Designing a minibinder against a bacterial TonB domain protein

The target is a putative TonB domain protein from bacteria. Its site combines an exposed strand, a neighbouring helix and the loop leading into that helix.

Target sequence: MKATLLLGALCALTGCSQQTHSVHLTSLPLSDLKEVNAQWSPLTRMESRYPKEAILAGQTGCSSLEYVINPAGRAEQIRVLDSSDPQFSDAAIAVLQQWQWQATPTNSQHIPVKSRTRFEFCIEHNGQPCDTSELELRCQGEDVVRSTGLIYTQV

Starting binder, 93 residues: QKKKRYFFPESSARLKKFLKKAAEAKGQPFDASSFEKLASLSKKERMERIADILSGLGFKVTITLLEDGEIVIEVEDDGNNPDAEAILVVDDD

In silico complex, binder last:
């Protein structure tokens, strides 16, 4: 009896371990407005467009957004913290995506910062200034940008 | 209460026609030279003046400035002013 040796190559293809590194998108600590301004200077900073349906309804509101100013001087990782109505947070997000910053001389390495902005939407009735006191209670943030609608009512 | 909304581009031609018809509905003369002076005002001052014109005729109005520069005039009908109802049926060009 002749024994024949068979050499089989066994390839175990199971169990390829991918090392998944759980990068918590560690929220950068929120910088206060003075820290943000020390590192990033606004280049383009306009108010939101007042939503058409809101102004026609005489509706005021606010939204607070939290975001990172990235090394390119653009907002990213945008989160809605507060919103009195989706139309206001949508308008605030749309304009925030158009904002631009320039790194200051003290931030030559373009270090990103987390910032927070309160977008206020209020109406001047008959030329009277807006009262925003309730908006400040409703939506948080030191950095404030206001869109003002104009309505005149004569009775 | 019934409300009617009228949309006017910043161009004054349709707005002039609307204001003229409003004066006629109240049996009042229309001062065309006063209207032409509106074009020299700021947007805020122009809205105030239009509101004053219409309220001086006895209409209850709300004027809203849209972001695209359109002016919206909303006229309230309280049911006790047939002349106000006549203006609410004005056909726009």
């Amino acid at each position: 009896m002749k024994a024949t040796l068979l050499l089989g190559a066994l390839c175990a293809l199971t169990g390829c371990s991918q090392q998944t590194h759980s990068v918590h998108l560690t929220s950068l600590p929120l910088s206060d407005l003075k820290e943000v301004n020390a590192q990033w200077s606004p280049l383009t900073r306009m108010e939101s467009r007042y939503p058409k349906e809101a102004i026609l309804a005489g509706q005021t509101g606010c939204s607070s957004l939290e975001y990172v100013i990235n090394p390119a001087g653009r907002a990213e990782q945008i989160r809605v913290l507060d919103s009195s109505d989706p139309q206001f947070s949508d308008a605030a997000i749309a304009v925030l995506q158009q904002w631009q910053w320039q790194a200051t001389p003290t931030n030559s390495q373009h270090i990103p910062v987390k910032s927070r902005t309160r977008f206020e939407f209020c109406i001047e009735h008959n030329g009277q200034p807006c009262d925003t006191s309730e908006l400040e209670l409703r939506c948080q943030g030191e950095d404030v940008v206001r869109s003002t609608g104009l309505i005149y009512t004569q009775v | 209460q019934k409300k009617k909304r009228y949309f006017f581009p910043e161009s004054s031609a349709r707005l002039k026609k609307f204001l003229k018809k409003a004066a006629e509905a109240k049996g009042q003369p229309f001062d065309a030279s006063s209207f032409e002076k509106l074009a020299s005002l700021s947007k805020k001052e122009r809205m105030e003046r239009i509101a004053d014109i219409l309220s001086g005729l006895g209409f209850k109005v709300t004027i809203t400035l849209l972001e695209d520069g359109e002016i919206v005039i909303e006229v309230e009908d309280d049911g006790n002013n047939p002349d106000a109802e006549a203006i609410l049926v004005v056909d726009d060009d």

All structures here are models, and every effect on binding is computed rather than measured. In the starting model, binder strand 2 pairs with target residues Leu150 to Gln154. Binder helix 3 covers one side of this pairing, and the target helix bearing Lys52, Ile55 and Leu56 lies on the other. Mutations are always in the binder, and each variant is compared with the parent sequence, meaning the best design so far.

1. If Glu67Met were made, binding would probably be about the same. On strand 2, Glu67 rests against target Arg49 and Tyr50 and hydrogen bonds to the Tyr50 backbone. Methionine keeps the packing but gives up the bond, so a long, flexible side chain seems an adequate substitute in this setting. The parent sequence stays.

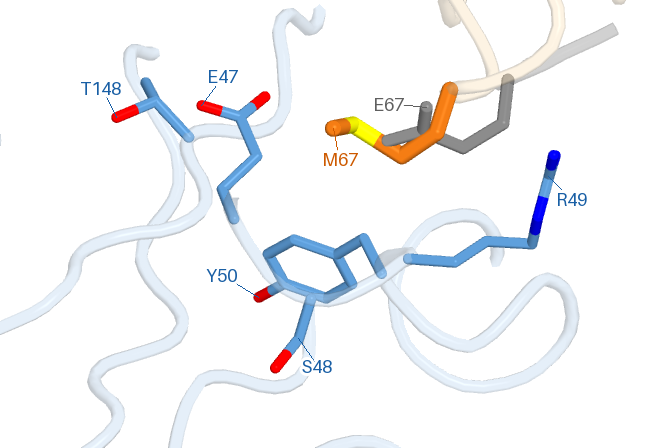
Glu67Met beside target Arg49 and Tyr50, with the old side chain in gray, the new one in orange and target residues in blue. Throughout, dashed lines are the polar contacts of just the one model drawn; a bond that most other predictions lack is treated as absent in the text.

2. Judged against the parent sequence, Val61Ser is predicted to improve binding. This strand 2 position hydrogen bonds to target Gln154 through its backbone with either side chain. Elsewhere, binder Glu48 gains a hydrogen bond to target Tyr152, while binder Met47 loses touch with target Leu150. The smaller residue may let helix 3 settle differently, though the contacts offer no firm explanation. Ser61 is carried forward.

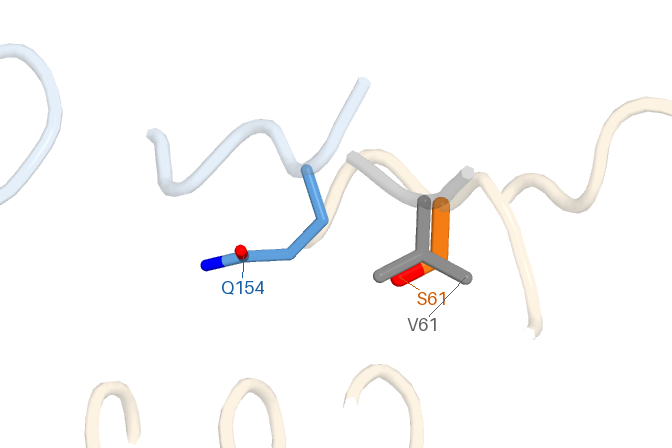
Val61Ser beside target Gln154.

3. For Glu67Leu, the predicted verdict is a large loss. Glutamate touches target Arg49 and Tyr50, but with leucine the complex cannot be modelled reliably. The missing hydrogen bond is unlikely to be the whole cause, since methionine also lacked it. Leucine's shorter, branched shape may suit this loop poorly, although the parent sequence has also changed since that comparison. The mutation is dropped.

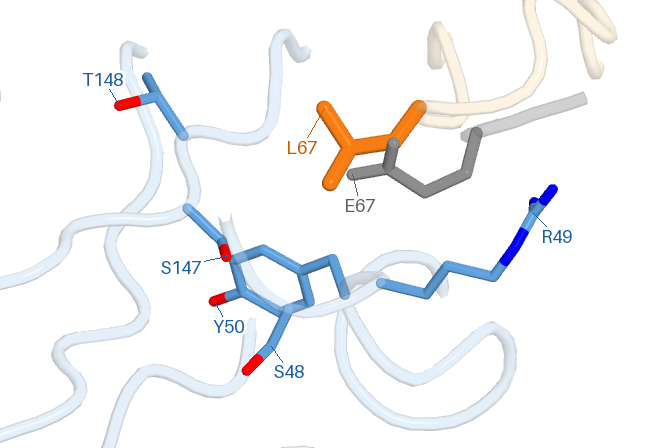
Glu67Leu near target Ser48, Arg49 and Tyr50.

4. With Val75Ile, binding would probably be little changed. Neither residue at this strand 3 position makes lasting contact with the target, and a conservative exchange away from the interface has little to act on. Valine stays.

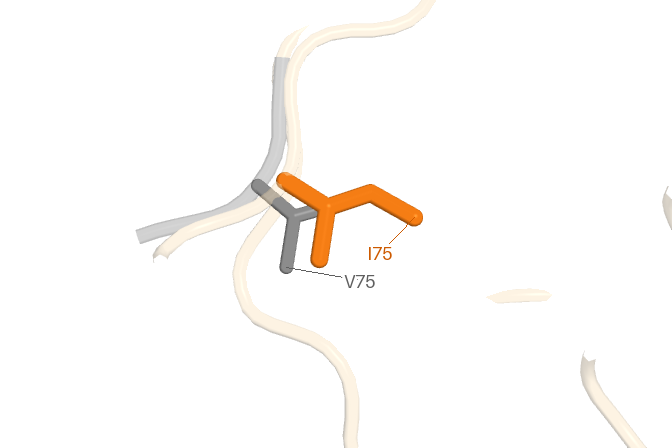
Val75Ile, with no target residue close enough to be drawn.

5. Relative to the parent sequence, Leu65Met confers essentially no change in predicted binding. The strand 2 backbone still hydrogen bonds to target Leu150, but the side chain no longer packs against it. Meanwhile, binder Glu70 gains a salt bridge to target Lys52. The two changes may cancel, or the packing may matter little. Leucine is retained.

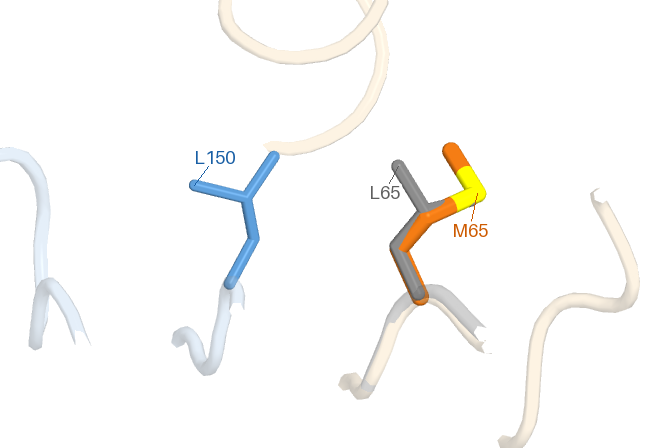
Leu65Met beside target Leu150.

6. Lys43Asp + Leu65Ala receives a neutral verdict in the prediction. Position 43, in helix 3, has no persistent target contact with either charge. Alanine at 65, like methionine, keeps the backbone bond to target Leu150 without the packing. Together these variants suggest that strand pairing matters more here than the leucine side chain. Neither mutation is kept.

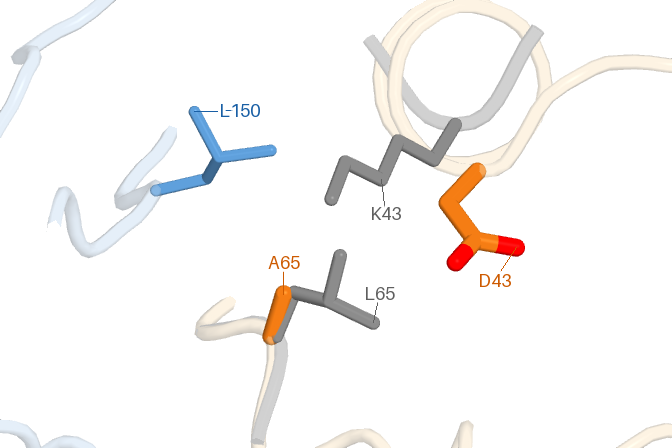
Lys43Asp + Leu65Ala, with target Leu150.

7. If Arg5Gln + Lys44Pro were introduced, binding would probably be compromised. Arg5, on strand 1, only grazes target Leu56 in this parent sequence, and glutamine makes no stable contact. Lys44 forms a salt bridge with target Glu124, which proline removes, and proline may also disturb helix 3. Position 44 is the more plausible cause, but the pair does not separate the effects. Both are dropped.

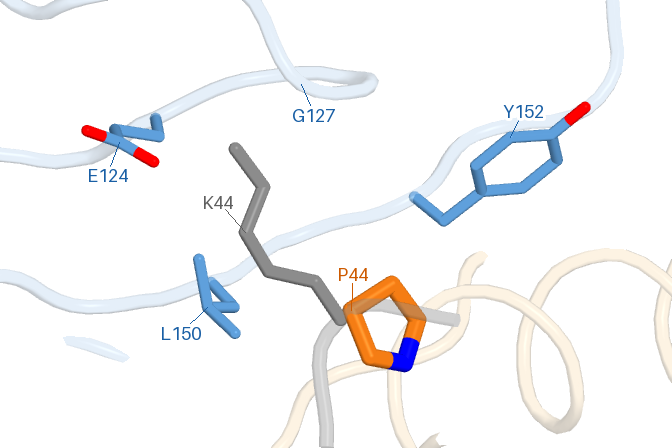
Lys44Pro near target Glu124, Leu150 and Tyr152.

8. Compared with the parent sequence, Lys17Arg + Thr64Ile is expected to bind better. Position 17, in helix 1, stays clear of the target. Position 64, on strand 2, sits against target Ile55, Leu56 and Ile151 both before and after. Isoleucine keeps the beta branching that suits a strand while replacing a hydroxyl with hydrocarbon, a sensible match for this nonpolar patch. Binder Met47 also regains contact with target Leu150. Neither mutation is tested alone, and both are carried forward.

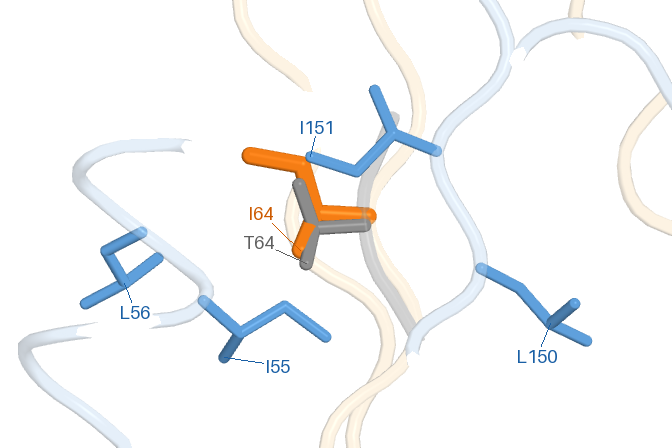
Thr64Ile among target Ile55, Leu56, Leu150 and Ile151.

9. For Ala32Glu + Ala51Val + Val72Ala + Val75Leu, the computed verdict is a gain. Positions 32 (helix 2) and 75 (strand 3) make no sustained target contact. In helix 3, Ala51 scarcely reaches target Tyr152 and Gln154, whereas valine packs against both. On strand 3, Val72Ala gives up most of its contact with target Leu56. Elsewhere, binder Phe7 now meets target Lys52 and binder Asp68 forms a salt bridge with target Arg49, while binder Glu67 stops packing against target Tyr50. Better filling at 51 may contribute, but the credit belongs to the set, which enters the parent sequence whole.

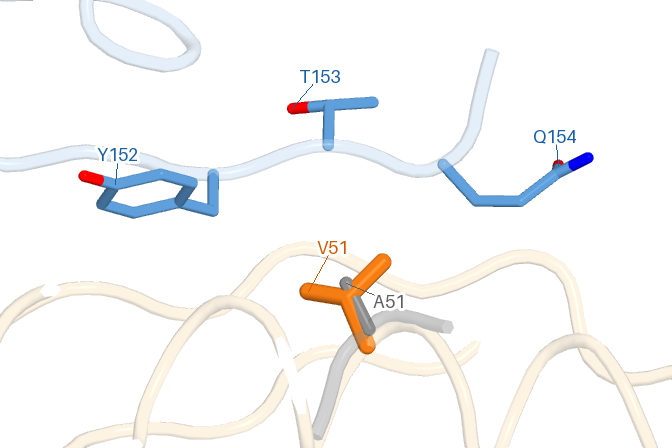
Ala51Val beside target Tyr152, Thr153 and Gln154.

10. With Glu48Lys + Glu67Pro, binding would probably weaken. Position 48, in helix 3, lies against target Tyr152 with either charge. Proline at 67 still touches target Arg49 but loses the hydrogen bond to the target Tyr50 backbone, and its ring may constrain the end of strand 2. Both mutations also remove negative charge, so their roles are hard to separate. Neither is kept.

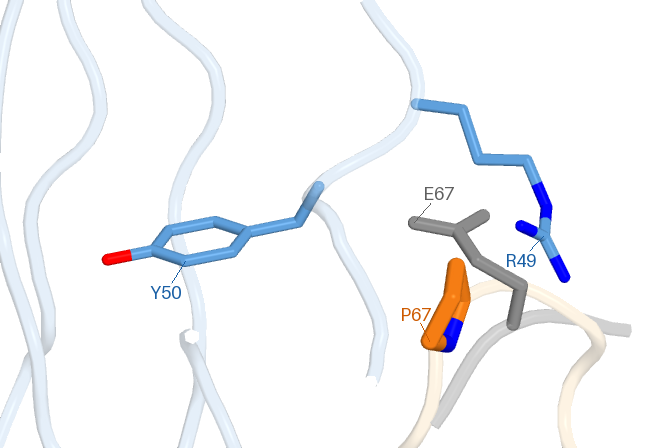
Glu67Pro beside target Arg49 and Tyr50.

11. Against the parent sequence, Arg5Gln + Met47Asp + Ala51's successor mutation Val51Gly + Glu67Tyr confers greatly diminished predicted binding. Arg5 now packs on target Leu56 and hydrogen bonds to its backbone, whereas glutamine only brushes it. Asp47 largely withdraws from target Leu150 and Tyr152, and Gly51 from target Tyr152 and Gln154. Tyr67 keeps contact with target Arg49 but lacks the bond to target Tyr50. Stripping nonpolar bulk from helix 3 plausibly hurts, though no single mutation can be blamed. All are dropped.

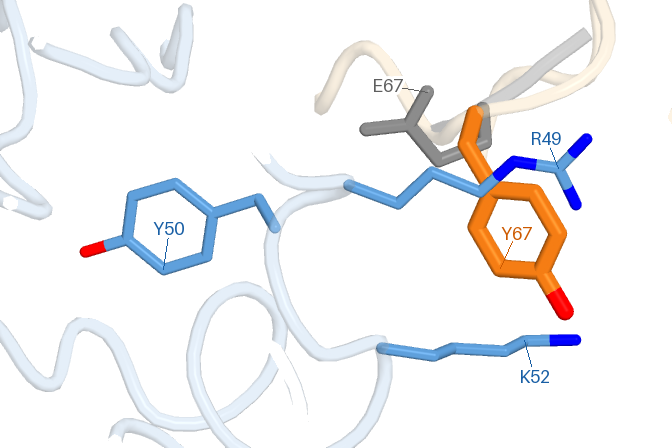
Glu67Tyr near target Arg49, Tyr50 and Lys52.

12. Thr62Val + Leu66Glu is scored as a large predicted loss. In the parent sequence, Thr62 hydrogen bonds to target Thr153, and Leu66 packs against target Lys52 and Leu56. The variant yields no trustworthy binding arrangement, so its contacts are unknown. Valine lacks the hydroxyl, and glutamate would put a charge beside a target leucine. Either could undermine strand 2, and neither is kept.

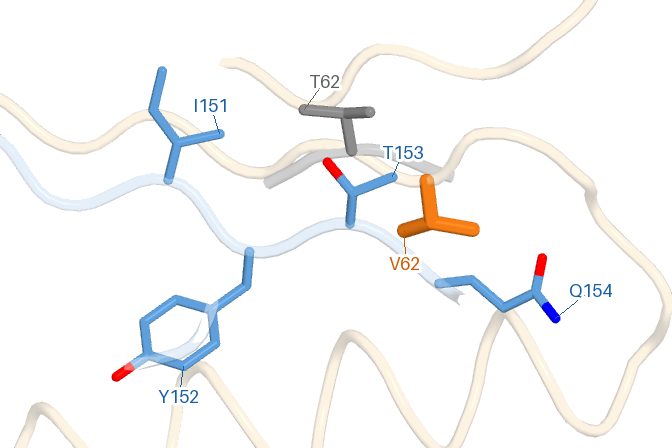
Thr62Val near target Tyr152, Thr153 and Gln154, with the variant laid onto the earlier design's pose.

13. If Lys44Glu + Ser55Thr + Glu67Val + Asp68Gln were made, binding would probably be severely compromised. Glu44 touches target Tyr152 instead of Leu150 and places a like charge beside target Glu124, where lysine had a salt bridge. Gln68, in the loop after strand 2, loses the salt bridge to target Arg49. Val67 packs against target Tyr50 but gives up the bond to its backbone and the contact with Arg49. Binder Met47 leaves target Leu150, and binder Ser61 loses its backbone bond to target Gln154. Thr55, in helix 3, adds a hydrogen bond to that glutamine, which apparently cannot offset the poorer charge matching and frayed pairing. The parent sequence stands.

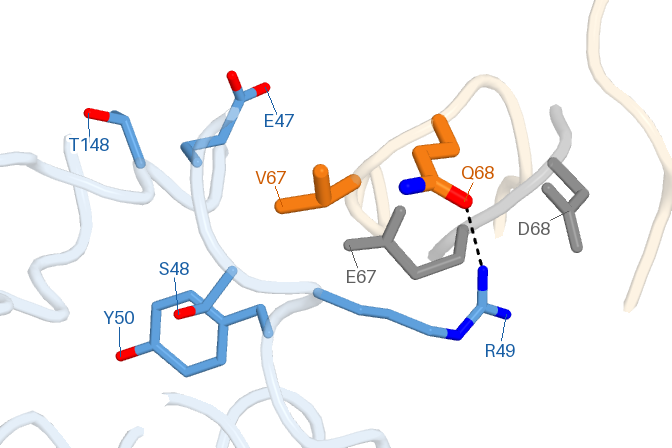
Glu67Val + Asp68Gln near target Ser48, Arg49 and Tyr50.

14. Judged against the parent sequence, Leu65Arg + Glu67Met is predicted to diminish binding. Arg65 preserves both the backbone bond and the packing with target Leu150. Met67 touches target Arg49 and Tyr50 without the hydrogen bond. Binder Arg5 also loses its bond to the target Leu56 backbone, and binder Met47 its contact with target Leu150. Glu67Met was neutral earlier, so the cost may come from a charge beside Leu150, or from a greater reliance on Glu67 in this parent sequence. Both are dropped.

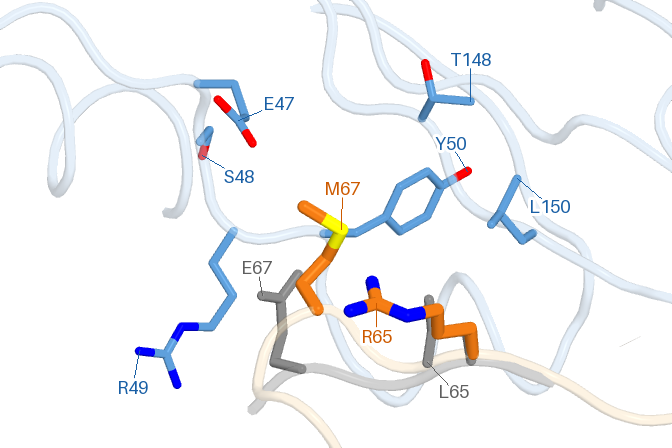
Leu65Arg + Glu67Met with target Arg49, Tyr50 and Leu150.

15. For Glu67Pro alone, the predicted verdict is a loss. Proline again keeps contact with target Arg49 while losing the bond to the target Tyr50 backbone, and binder Met47 slips off target Leu150. This mutation is therefore enough to lower predicted binding without the Glu48Lys of variant 10. Its rigid ring may add to the cost of losing glutamate, which is retained.

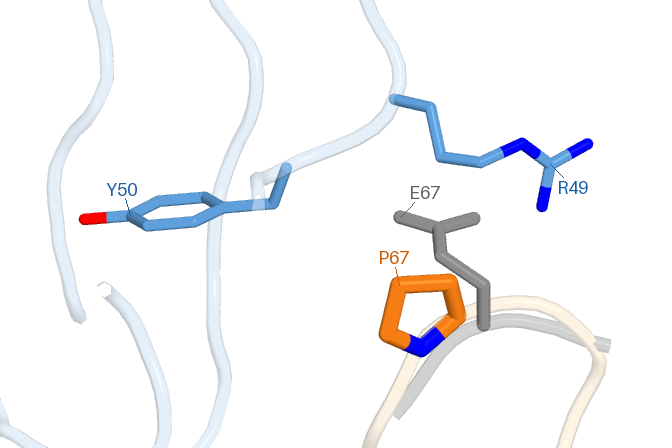
Glu67Pro beside target Arg49 and Tyr50.

16. With Met47Leu, binding would probably be about the same. Both side chains reach from helix 3 to pack against target Leu150 and Tyr152, suggesting that this spot accepts nonpolar residues of similar size. Methionine stays.

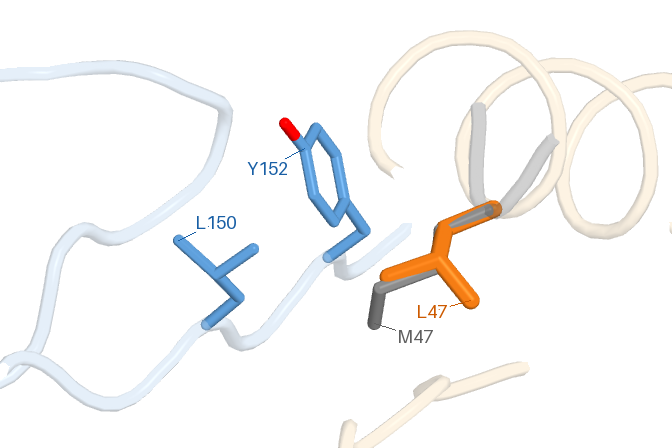
Met47Leu against target Leu150 and Tyr152.

The best design is variant 9, which carries Lys17Arg + Ala32Glu + Ala51Val + Val61Ser + Thr64Ile + Val72Ala + Val75Leu. It is predicted to bind far better than the starting binder, and its interface is modelled with confidence.

Final sequence: QKKKRYFFPESSARLKRFLKKAAEAKGQPFDESSFEKLASLSKKERMERIVDILSGLGFKSTIILLEDGEIAIELEDDGNNPDAEAILVVDDD

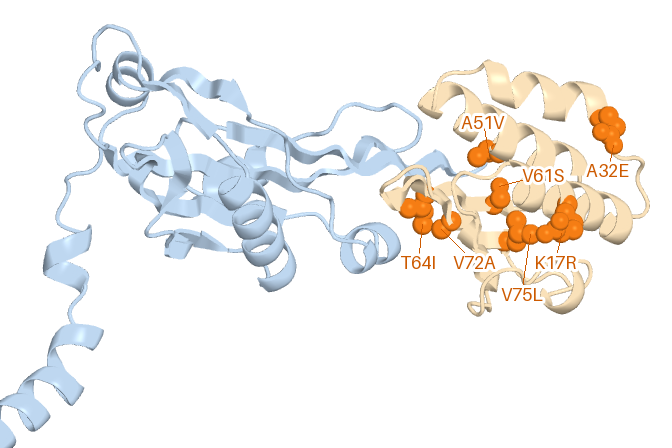
The whole final complex, with the target in pale blue, the binder in pale orange and side chains that differ from the start as orange spheres.

For this target, the predictions favor a paired strand with nonpolar packing on both sides. Binder positions 61, 63 and 65 supply backbone bonds to target Gln154, Tyr152 and Leu150, with serine preferred to valine at 61 and some freedom of side chain at 65. Thr62 adds a hydrogen bond to target Thr153. On one side, Ile64, Leu66 and Phe7 cover the target helix around Leu56, whose backbone binds Arg5. On the other, methionine or leucine at 47 and valine at 51 cover target Tyr152 and its neighbours.

Around this core, the models favor complementary charges: binder Lys44 with target Glu124, binder Asp68 with target Arg49, and binder Glu70 with target Lys52. Glutamate is the safest choice at 67, where leucine and proline each lower predicted binding. On the less certain evidence of combined mutations, the predictions also argue against proline or an acid at 44, charges at 47, 65 or 66, glycine at 51, and removing the hydroxyl at 62.